The target is the ATP-cone domain of the transcriptional repressor NrdR from Deinococcus radiodurans.

Target sequence (residues cited without a prefix): LMVVKRSGVREAFNPDKLLRGLALASEKRPVEEAALRTFAYSFEDEVQGGEIPTEEIGRRAMTFLRPLDDVAYIRFASVYRDFDSLER

Starting antibody Fv (heavy chain H: and light chain L:, each numbered sequentially): VH: QVQLQQSGPRLVRPSQTLSLTCAISGDSISSDLAVWSWIRQSPSRGLEWLGRTFSEESWFNKYAVSVESRITVNPDTSRNQFTLQLNSVTPEDTALYYCARIGLSLGTGELEFYWGQGTLVTVSS VL: QSALTQPASVSGSPGQSITISCTGTSSDIGKSNTVHWYQQHPDKAPKVLLYEDDNLSSGVSSRFSGSKSGNTASLTISGLQAEDQADYHCQSDNGKVGYVFGGGTKLTVL

Predicted structure:
């Protein structure tokens, strides 16, 4: 699975990068770490076509957080809406 | 500065629908940094969260199980407000109703909490 | 849905420290959930003192502090003052059922 950045650069999907962003947004929140990990590591099974824009990864992560915790959702949206904003 | 101003009737008859409005200034109801809630308070039950809405691509609502069959929270982007509708009220719904905002401060990343002034609603014949 | 348990009342003298407890189940307060604390004076809306267990809200005196152990959250007020006389509410962010409040504690300053 390749991630397409806004610049057009392509790189391999890194589930640990996504998990780290979700965990930071969920710090001190009632969100199970196992649920975050399951989402991040099963992400590739849900994407066909071999490529996905960074903004779509962010959107799907926000959709995942939305029913779980309001504050984790808004914290993720405020900083990590775009997968490119995650630091390695 | 964010302010929440409540309005609505203070007396509602049993079996009718209670409707309250919360007007927002200093922020947008469409903000993706905030959650907009209704909470009520009575001497017998204390504070009770009723439900909330927030914006994303579409509005997403969550309601307390105790009222979920009777409650609707509606955003109104054109008037920058949100409403509470509670159907089939009984005297047990008599309470002081508050709207509230929980959101992020962009300057600090800290949570900010704002409450409306409260509206005492009496359900009585 | 589930109620959090607070003492109905607590009293103290000026200058003393007091603690208000807030107890729930593991699903209400336990290690995965967070607690907010509110102060409410008569005829006023609640004002947040602490959010997410122990974070002091902007503009709130550092005399207020929070802690959590097991299924009990605690609000401590040090250097008690007359204006601290109010109702105090705890709230849990229970991710499954939404927000749950305690029954409230009336603090009397003698």
């Amino acid at each position: 699975l390749m991630v397409v950045k806004r610049s057009g650069v392509r790189e391999a999907f890194n589930p640990d990068k996504l998990l780290r962003g979700l965990a930071l947004a969920s710090e001190k929140r009632p969100v199970e770490e196992a649920a975050l990990r399951t989402f991040a590591y099963s992400f590739e099974d849900e994407v066909q076509g071999g490529e996905i824009p960074t903004e779509e990864i962010g959107r799907r992560a926000m959709t995942f957080l939305r029913p779980l915790d309001d504050v984790a959702y808004i914290r993720f949206a405020s900083v990590y809406r775009d997968f490119d904003s995650l630091e390695r | 500065q964010v302010q929440l101003q409540q309005s609505g009737p203070r007396l509602v008859r049993p079996s009718q629908t209670l409707s309250l409005t919360c007007a927002i200034s200093g922020d947008s109801i469409s903000s993706d940094l905030a959650v907009w809630s209704w909470i009520r308070q009575s001497p017998s039950r204390g504070l009770e969260w009723l439900g909330r809405t927030f914006s994303e691509e579409s509005w997403f609502n969550k309601y307390a199980v105790s009222v979920e069959s009777r409650i609707t929270v509606n955003p109104d982007t054109s008037r920058n407000q949100f409403t509470l509708q509670l159907n089939s009220v009984t005297p047990e719904d008599t309470a002081l109703y508050y709207c509230a905002r929980i959101g992020l401060s962009l300057g600090t990343g800290e949570l900010e909490f704002y409450w409306g002034q409260g509206t005492l609603v009496t359900v009585s014949s | 849905q589930s109620a959090l348990t607070q003492p109905a009342s607590v009293s103290g003298s000026p200058g003393q420290s007091i603690t208000i407890s807030c107890t729930g189940t593991s699903s209400d307060i336990g290690k995965s959930n967070t607690v907010h604390w509110y102060q409410q004076h008569p005829d006023k809306a609640p004002k947040v003192l602490l959010y997410e267990d122990d974070n002091l809200s902007s503009g709130v005196s550092s005399r207020f502090s929070g802690s959590k152990s097991g299924n009990t959250a605690s609000l401590t007020i040090s250097g008690l003052q007359a204006e601290d006389q109010a109702d105090y509410h705890c709230q849990s962010d229970n991710g499954k059922v939404g927000y749950v409040f305690g029954g409230g504690t009336k603090l009397t300053v003698l």

The structures and binding effects described here are all computed predictions, not measurements.

## Round 1

With L:E52->W/L:N55->W, predicted binding is far weaker than for the starting design. In CDR-L2, L:E52 forms salt bridges with the target's R29 and R75, while L:N55 only grazes K28. The variant cannot be placed reliably, so its contacts are unknown, but losing an acid between two arginines is a likely cost.

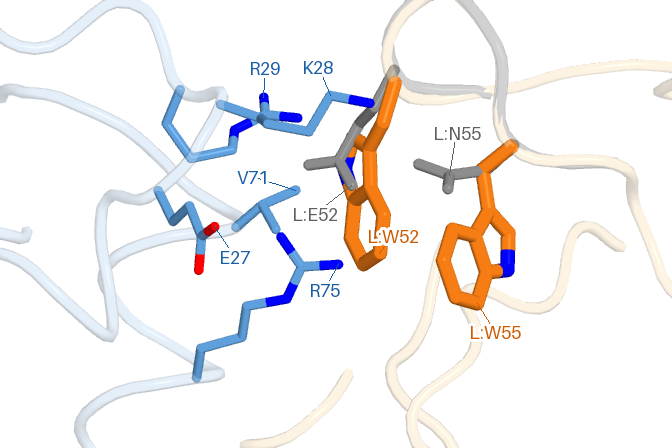
L:E52->W/L:N55->W overlaid on the earlier pose near K28, R29 and R75, with old side chains gray, new ones orange and target residues blue. In every panel, a dashed line is a polar contact in that particular model; the text counts only contacts that most of the models share.

## Round 2

H:A34->W/L:D93->W underperforms the starting design in silico by a wide margin. H:A34 sits at the edge of I74, and L:D93 in CDR-L3 pairs with R29. No dependable pose emerges; either added bulk or the missing charge could be responsible.

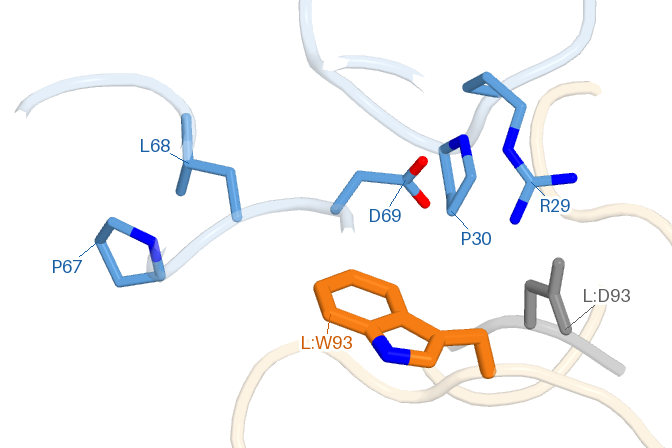
L:D93->W with the target's R29, P30 and D69.

## Round 3

H:F54->I/L:N33->D is predicted to bind more tightly and becomes the running best. In CDR-H2, the smaller isoleucine keeps the packing on Y73 and gives up R66, while neighboring H:S55 gains a backbone hydrogen bond to Y73. In CDR-L1, L:N33 rests on P30, whereas L:D33 forms a salt bridge with K28 and backbone hydrogen bonds with K28 and R29. Although L:D54 loses its own bridge to K28, the new acid plausibly suits this basic loop. Neither mutation is tested alone.

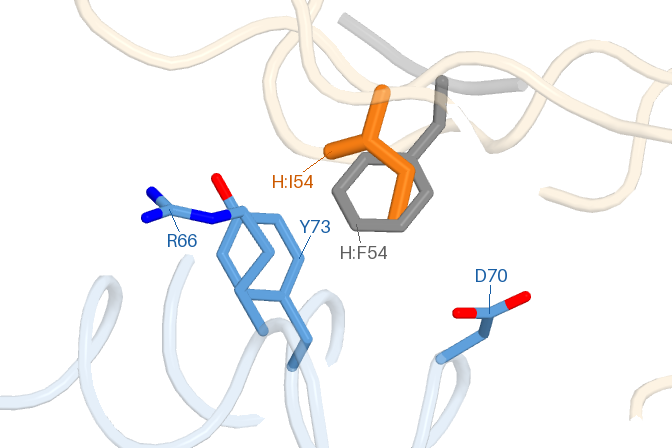
H:F54->I with the target's R66, D70 and Y73.

## Round 4

H:I54->Y/H:L111->Q is computed to be strongly unfavorable. In the running best, H:I54 lies against Y73 and H:L111 in CDR-H3 against V71. The variant has no trustworthy pose. A polar amide may be a poor partner for valine, though the larger tyrosine could also contribute.

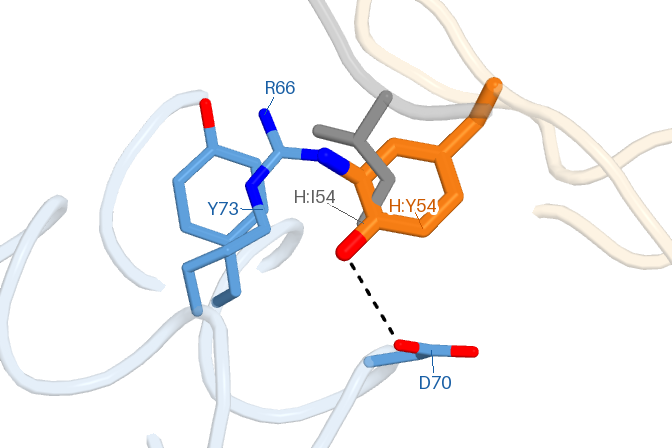
H:I54->Y near R66, D70 and Y73.

## Round 5

Predicted binding is much weaker with H:V35->K/H:R52->K. Both original residues contact D70, and H:R52 also pairs with its charge. The new arrangement cannot be modelled with confidence, but a long, charged lysine may fit badly in the space of a compact valine, even beside an acid.

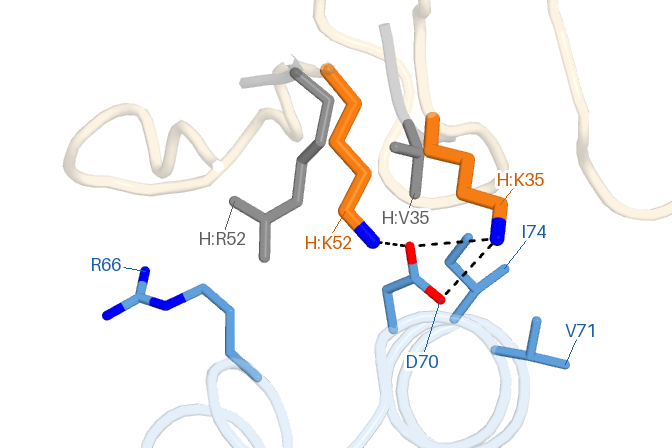
H:V35->K/H:R52->K with R66, D70, V71 and I74.

## Round 6

L:T34->A/L:N94->T leaves predicted binding about the same and is not kept. L:T34 packs against P30, while alanine merely brushes that loop; L:T94 adds only a faint touch on P30. Elsewhere, the H:D32 bridge to R81 disappears and the L:D54 bridge to K28 returns, so gains and losses may cancel.

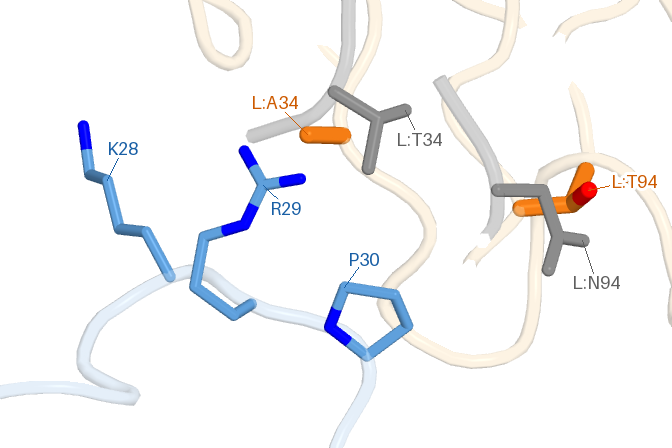
L:T34->A/L:N94->T beside K28, R29 and P30.

## Round 7

H:L104->D/L:G95->I performs about level with the running best in silico and is set aside. H:L104 covers I74 and R75, whereas aspartate hydrogen-bonds to S78, and H:G109 gains a backbone hydrogen bond to R75. L:I95, like the glycine, hardly reaches the target. New polar contacts may compensate for the leucine's lost packing.

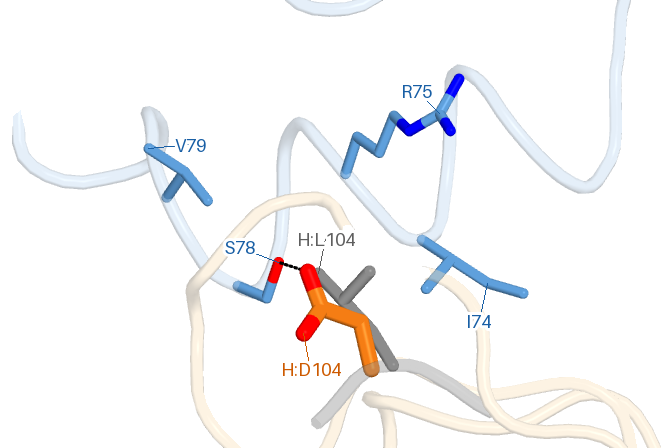
H:L104->D with I74, R75 and S78.

## Round 8

H:R52->L/L:D33->F is predicted to bind more weakly. Leucine cannot form the arginine's salt bridge and scarcely reaches D70. Phenylalanine makes no lasting contact in place of the aspartate's bonds to K28 and R29. Both chains lose a charged attachment, and either loss could explain the result.

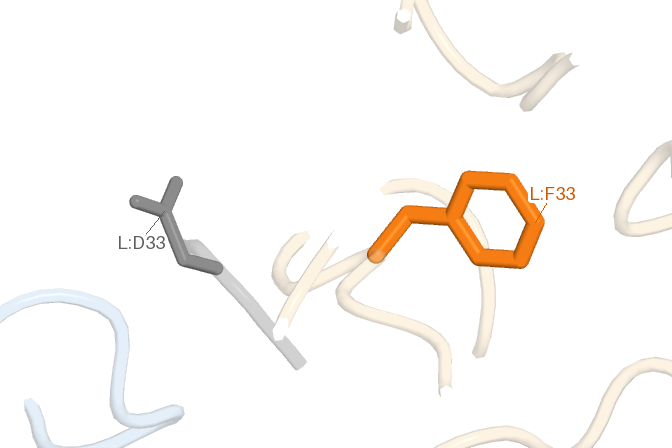
L:D33->F, with the old binder overlaid on the new pose and no target residue near enough to draw.

## Round 9

L:S32->G/L:G95->L is computed to be roughly neutral, so the running best stands. Glycine gives up the serine's contact with P30, while L:L95 settles along P67, L68, D69 and D70, where there was little contact before. The heavy chain loses its packing on A77 and the H:S55 bond to Y73, perhaps offsetting the added surface.

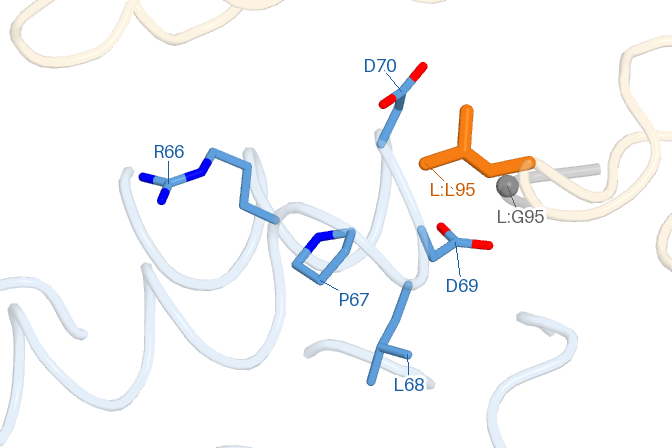
L:G95->L alongside target residues R66 through D70.

## Round 10

H:E57->D/H:L111->T greatly underperforms the running best in silico. The shorter H:D57 keeps the salt bridge to R59 but no longer packs against it, and H:E56 loses its bridge to R66. H:T111 exchanges the leucine's packing on V71 for a hydrogen bond to R75. Together with round 4, this suggests that V71 needs a hydrophobic partner, although both rounds also alter CDR-H2.

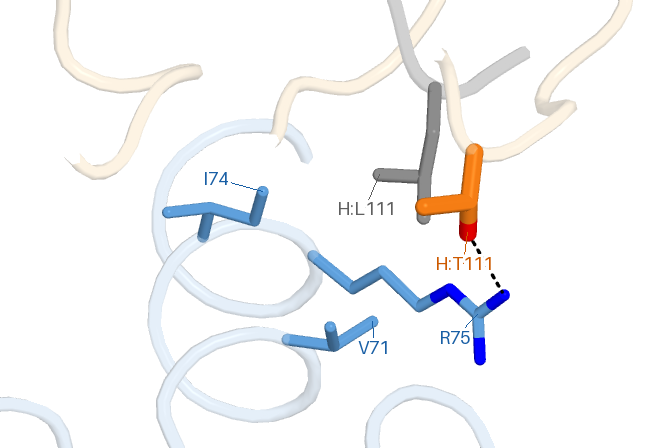
H:L111->T with V71, I74 and R75.

## Round 11

For H:E56->Y/L:E52->D, predicted binding is far weaker. Tyrosine retains packing on M62 and Y73 and makes a backbone hydrogen bond to R66, but lacks the glutamate's salt bridge to R66 and hydrogen bond to T63. L:D52 still bridges R29 and R75, yet L:D33 loses its backbone bond and packing with K28, and L:D93 comes close to the like-charged D69. The missing R66 bridge, shared with round 10, is one plausible cause.

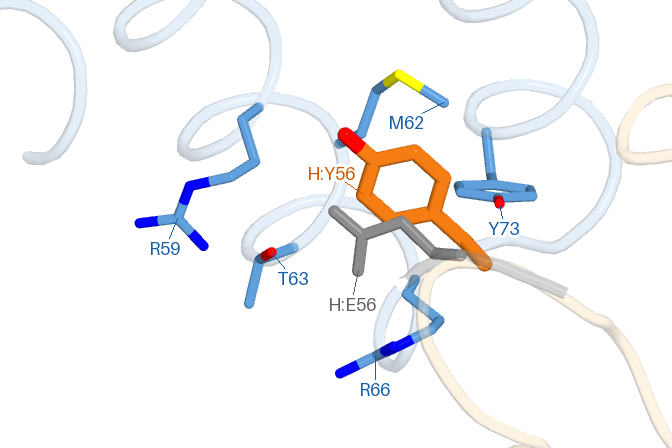
H:E56->Y among R59, M62, T63, R66 and Y73.

## Round 12

H:R52->K/L:D93->S is computed to be unfavorable. Lysine preserves the salt bridge to D70 without the arginine's packing, and serine replaces the bridge to R29 with a hydrogen bond. L:D33 also loses its backbone bond to K28. Both replacements may be incomplete substitutes. Since H:K52 yields a pose here, H:V35->K probably contributes to the larger drop in round 5.

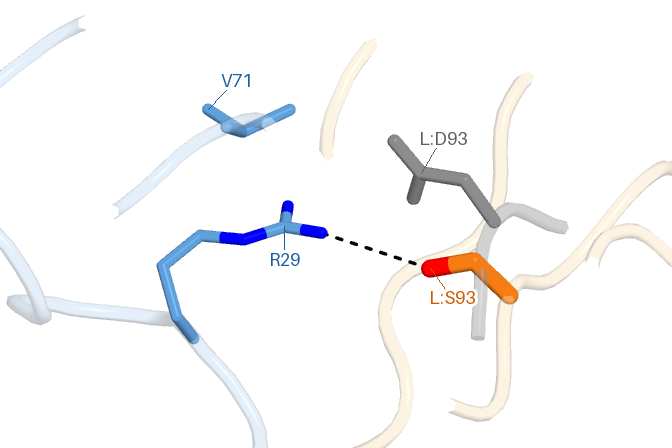
L:D93->S near R29 and V71.

## Round 13

H:D32->P/L:V97->T outperforms the running best in silico and replaces it. In CDR-H1, H:D32 contacts A77 and pairs with R81, whereas proline simply rests against R81. Neither L:V97 nor L:T97 has a steady target contact. L:D54 regains its bridge to K28, while L:D33 loses its backbone bond to R29. These contacts do not clearly explain the gain; proline may stiffen the loop, but its effect is not isolated.

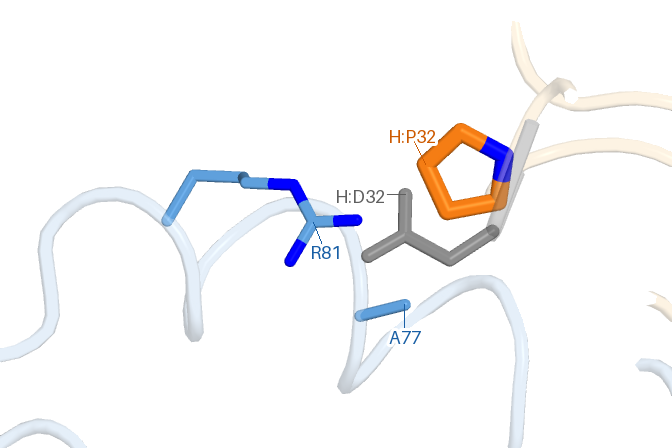
H:D32->P beside A77 and R81.

## Round 14

Predicted binding is essentially unchanged by H:G103->S/L:Y99->R, which is not carried forward. H:S103 only skims I74, as the glycine does. Arginine turns the L:Y99 hydrogen bond to D70 into a salt bridge, while L:D54 loses its bridge to K28. With H:R52 already paired to D70, another positive charge may add little.

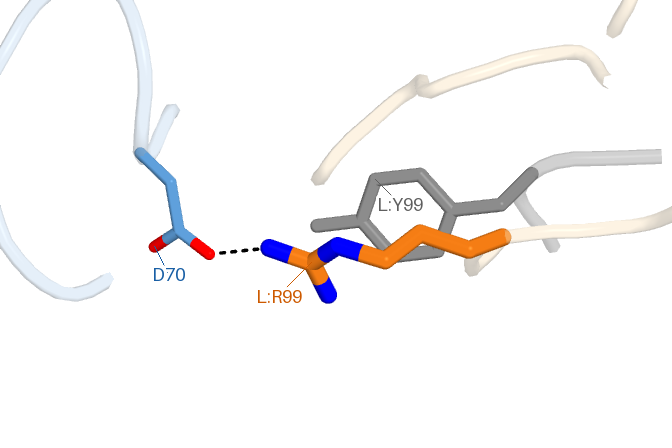
L:Y99->R with the target's D70.

## Round 15

L:D53->V/L:K96->N is predicted to bind more weakly than the running best. Neither L:D53 nor its replacement holds a target contact, and asparagine loses only the lysine's glancing approach to P30 and E32. Nearby, L:N94 leaves P30 as CDR-L1 gains packing on R29 and P30. These small shifts offer no clear explanation.

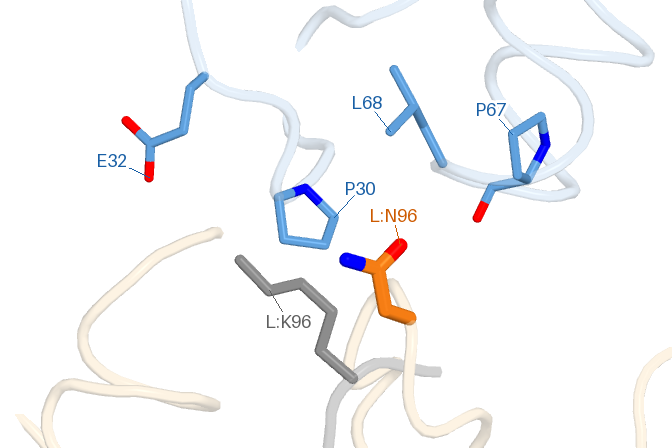
L:K96->N with P30, E32, P67 and L68.

## The resulting design

The best design overall comes from round 13 and carries H:D32->P/H:F54->I/L:N33->D/L:V97->T. Its predicted binding is far stronger than that of the starting design, and its interface is modelled with moderate confidence.

Final sequence: VH: QVQLQQSGPRLVRPSQTLSLTCAISGDSISSPLAVWSWIRQSPSRGLEWLGRTISEESWFNKYAVSVESRITVNPDTSRNQFTLQLNSVTPEDTALYYCARIGLSLGTGELEFYWGQGTLVTVSS VL: QSALTQPASVSGSPGQSITISCTGTSSDIGKSDTVHWYQQHPDKAPKVLLYEDDNLSSGVSSRFSGSKSGNTASLTISGLQAEDQADYHCQSDNGKTGYVFGGGTKLTVL

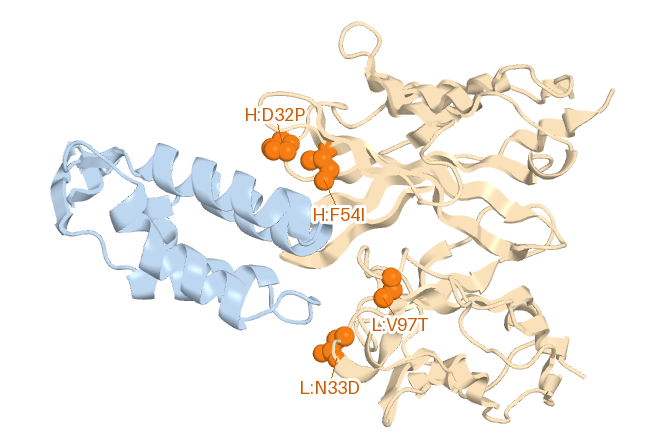
The whole final complex, with the target pale blue, the binder pale orange and side chains that differ from the start as orange spheres.

## What the predictions favor

The predictions favor acids facing the target's basic residues: L:D33 and L:D54 at K28, L:E52 between R29 and R75, L:D93 at R29, H:E56 at R66 and H:E57 at R59. The acidic D70 is well served by arginine at H:52, a compact valine at H:35 and a hydrogen-bond donor at L:99.

Along the target's helical surface, they favor aliphatic side chains: H:I54 on Y73, H:L111 on V71, H:L33 on A77 and S78, and H:P32 on R81. H:104, L:32, L:34 and L:95 appear more tolerant of change.

They argue against tryptophan in place of the acids at R29, lysine at H:35, polar residues at H:111 and removing the charge at H:52 or H:56. Even charge-preserving swaps at H:52, H:57 and L:52 occur in variants with weaker predicted binding, so shape and reach may matter alongside charge. Because every mutation is tested with a partner, each of these single-position preferences remains an inference.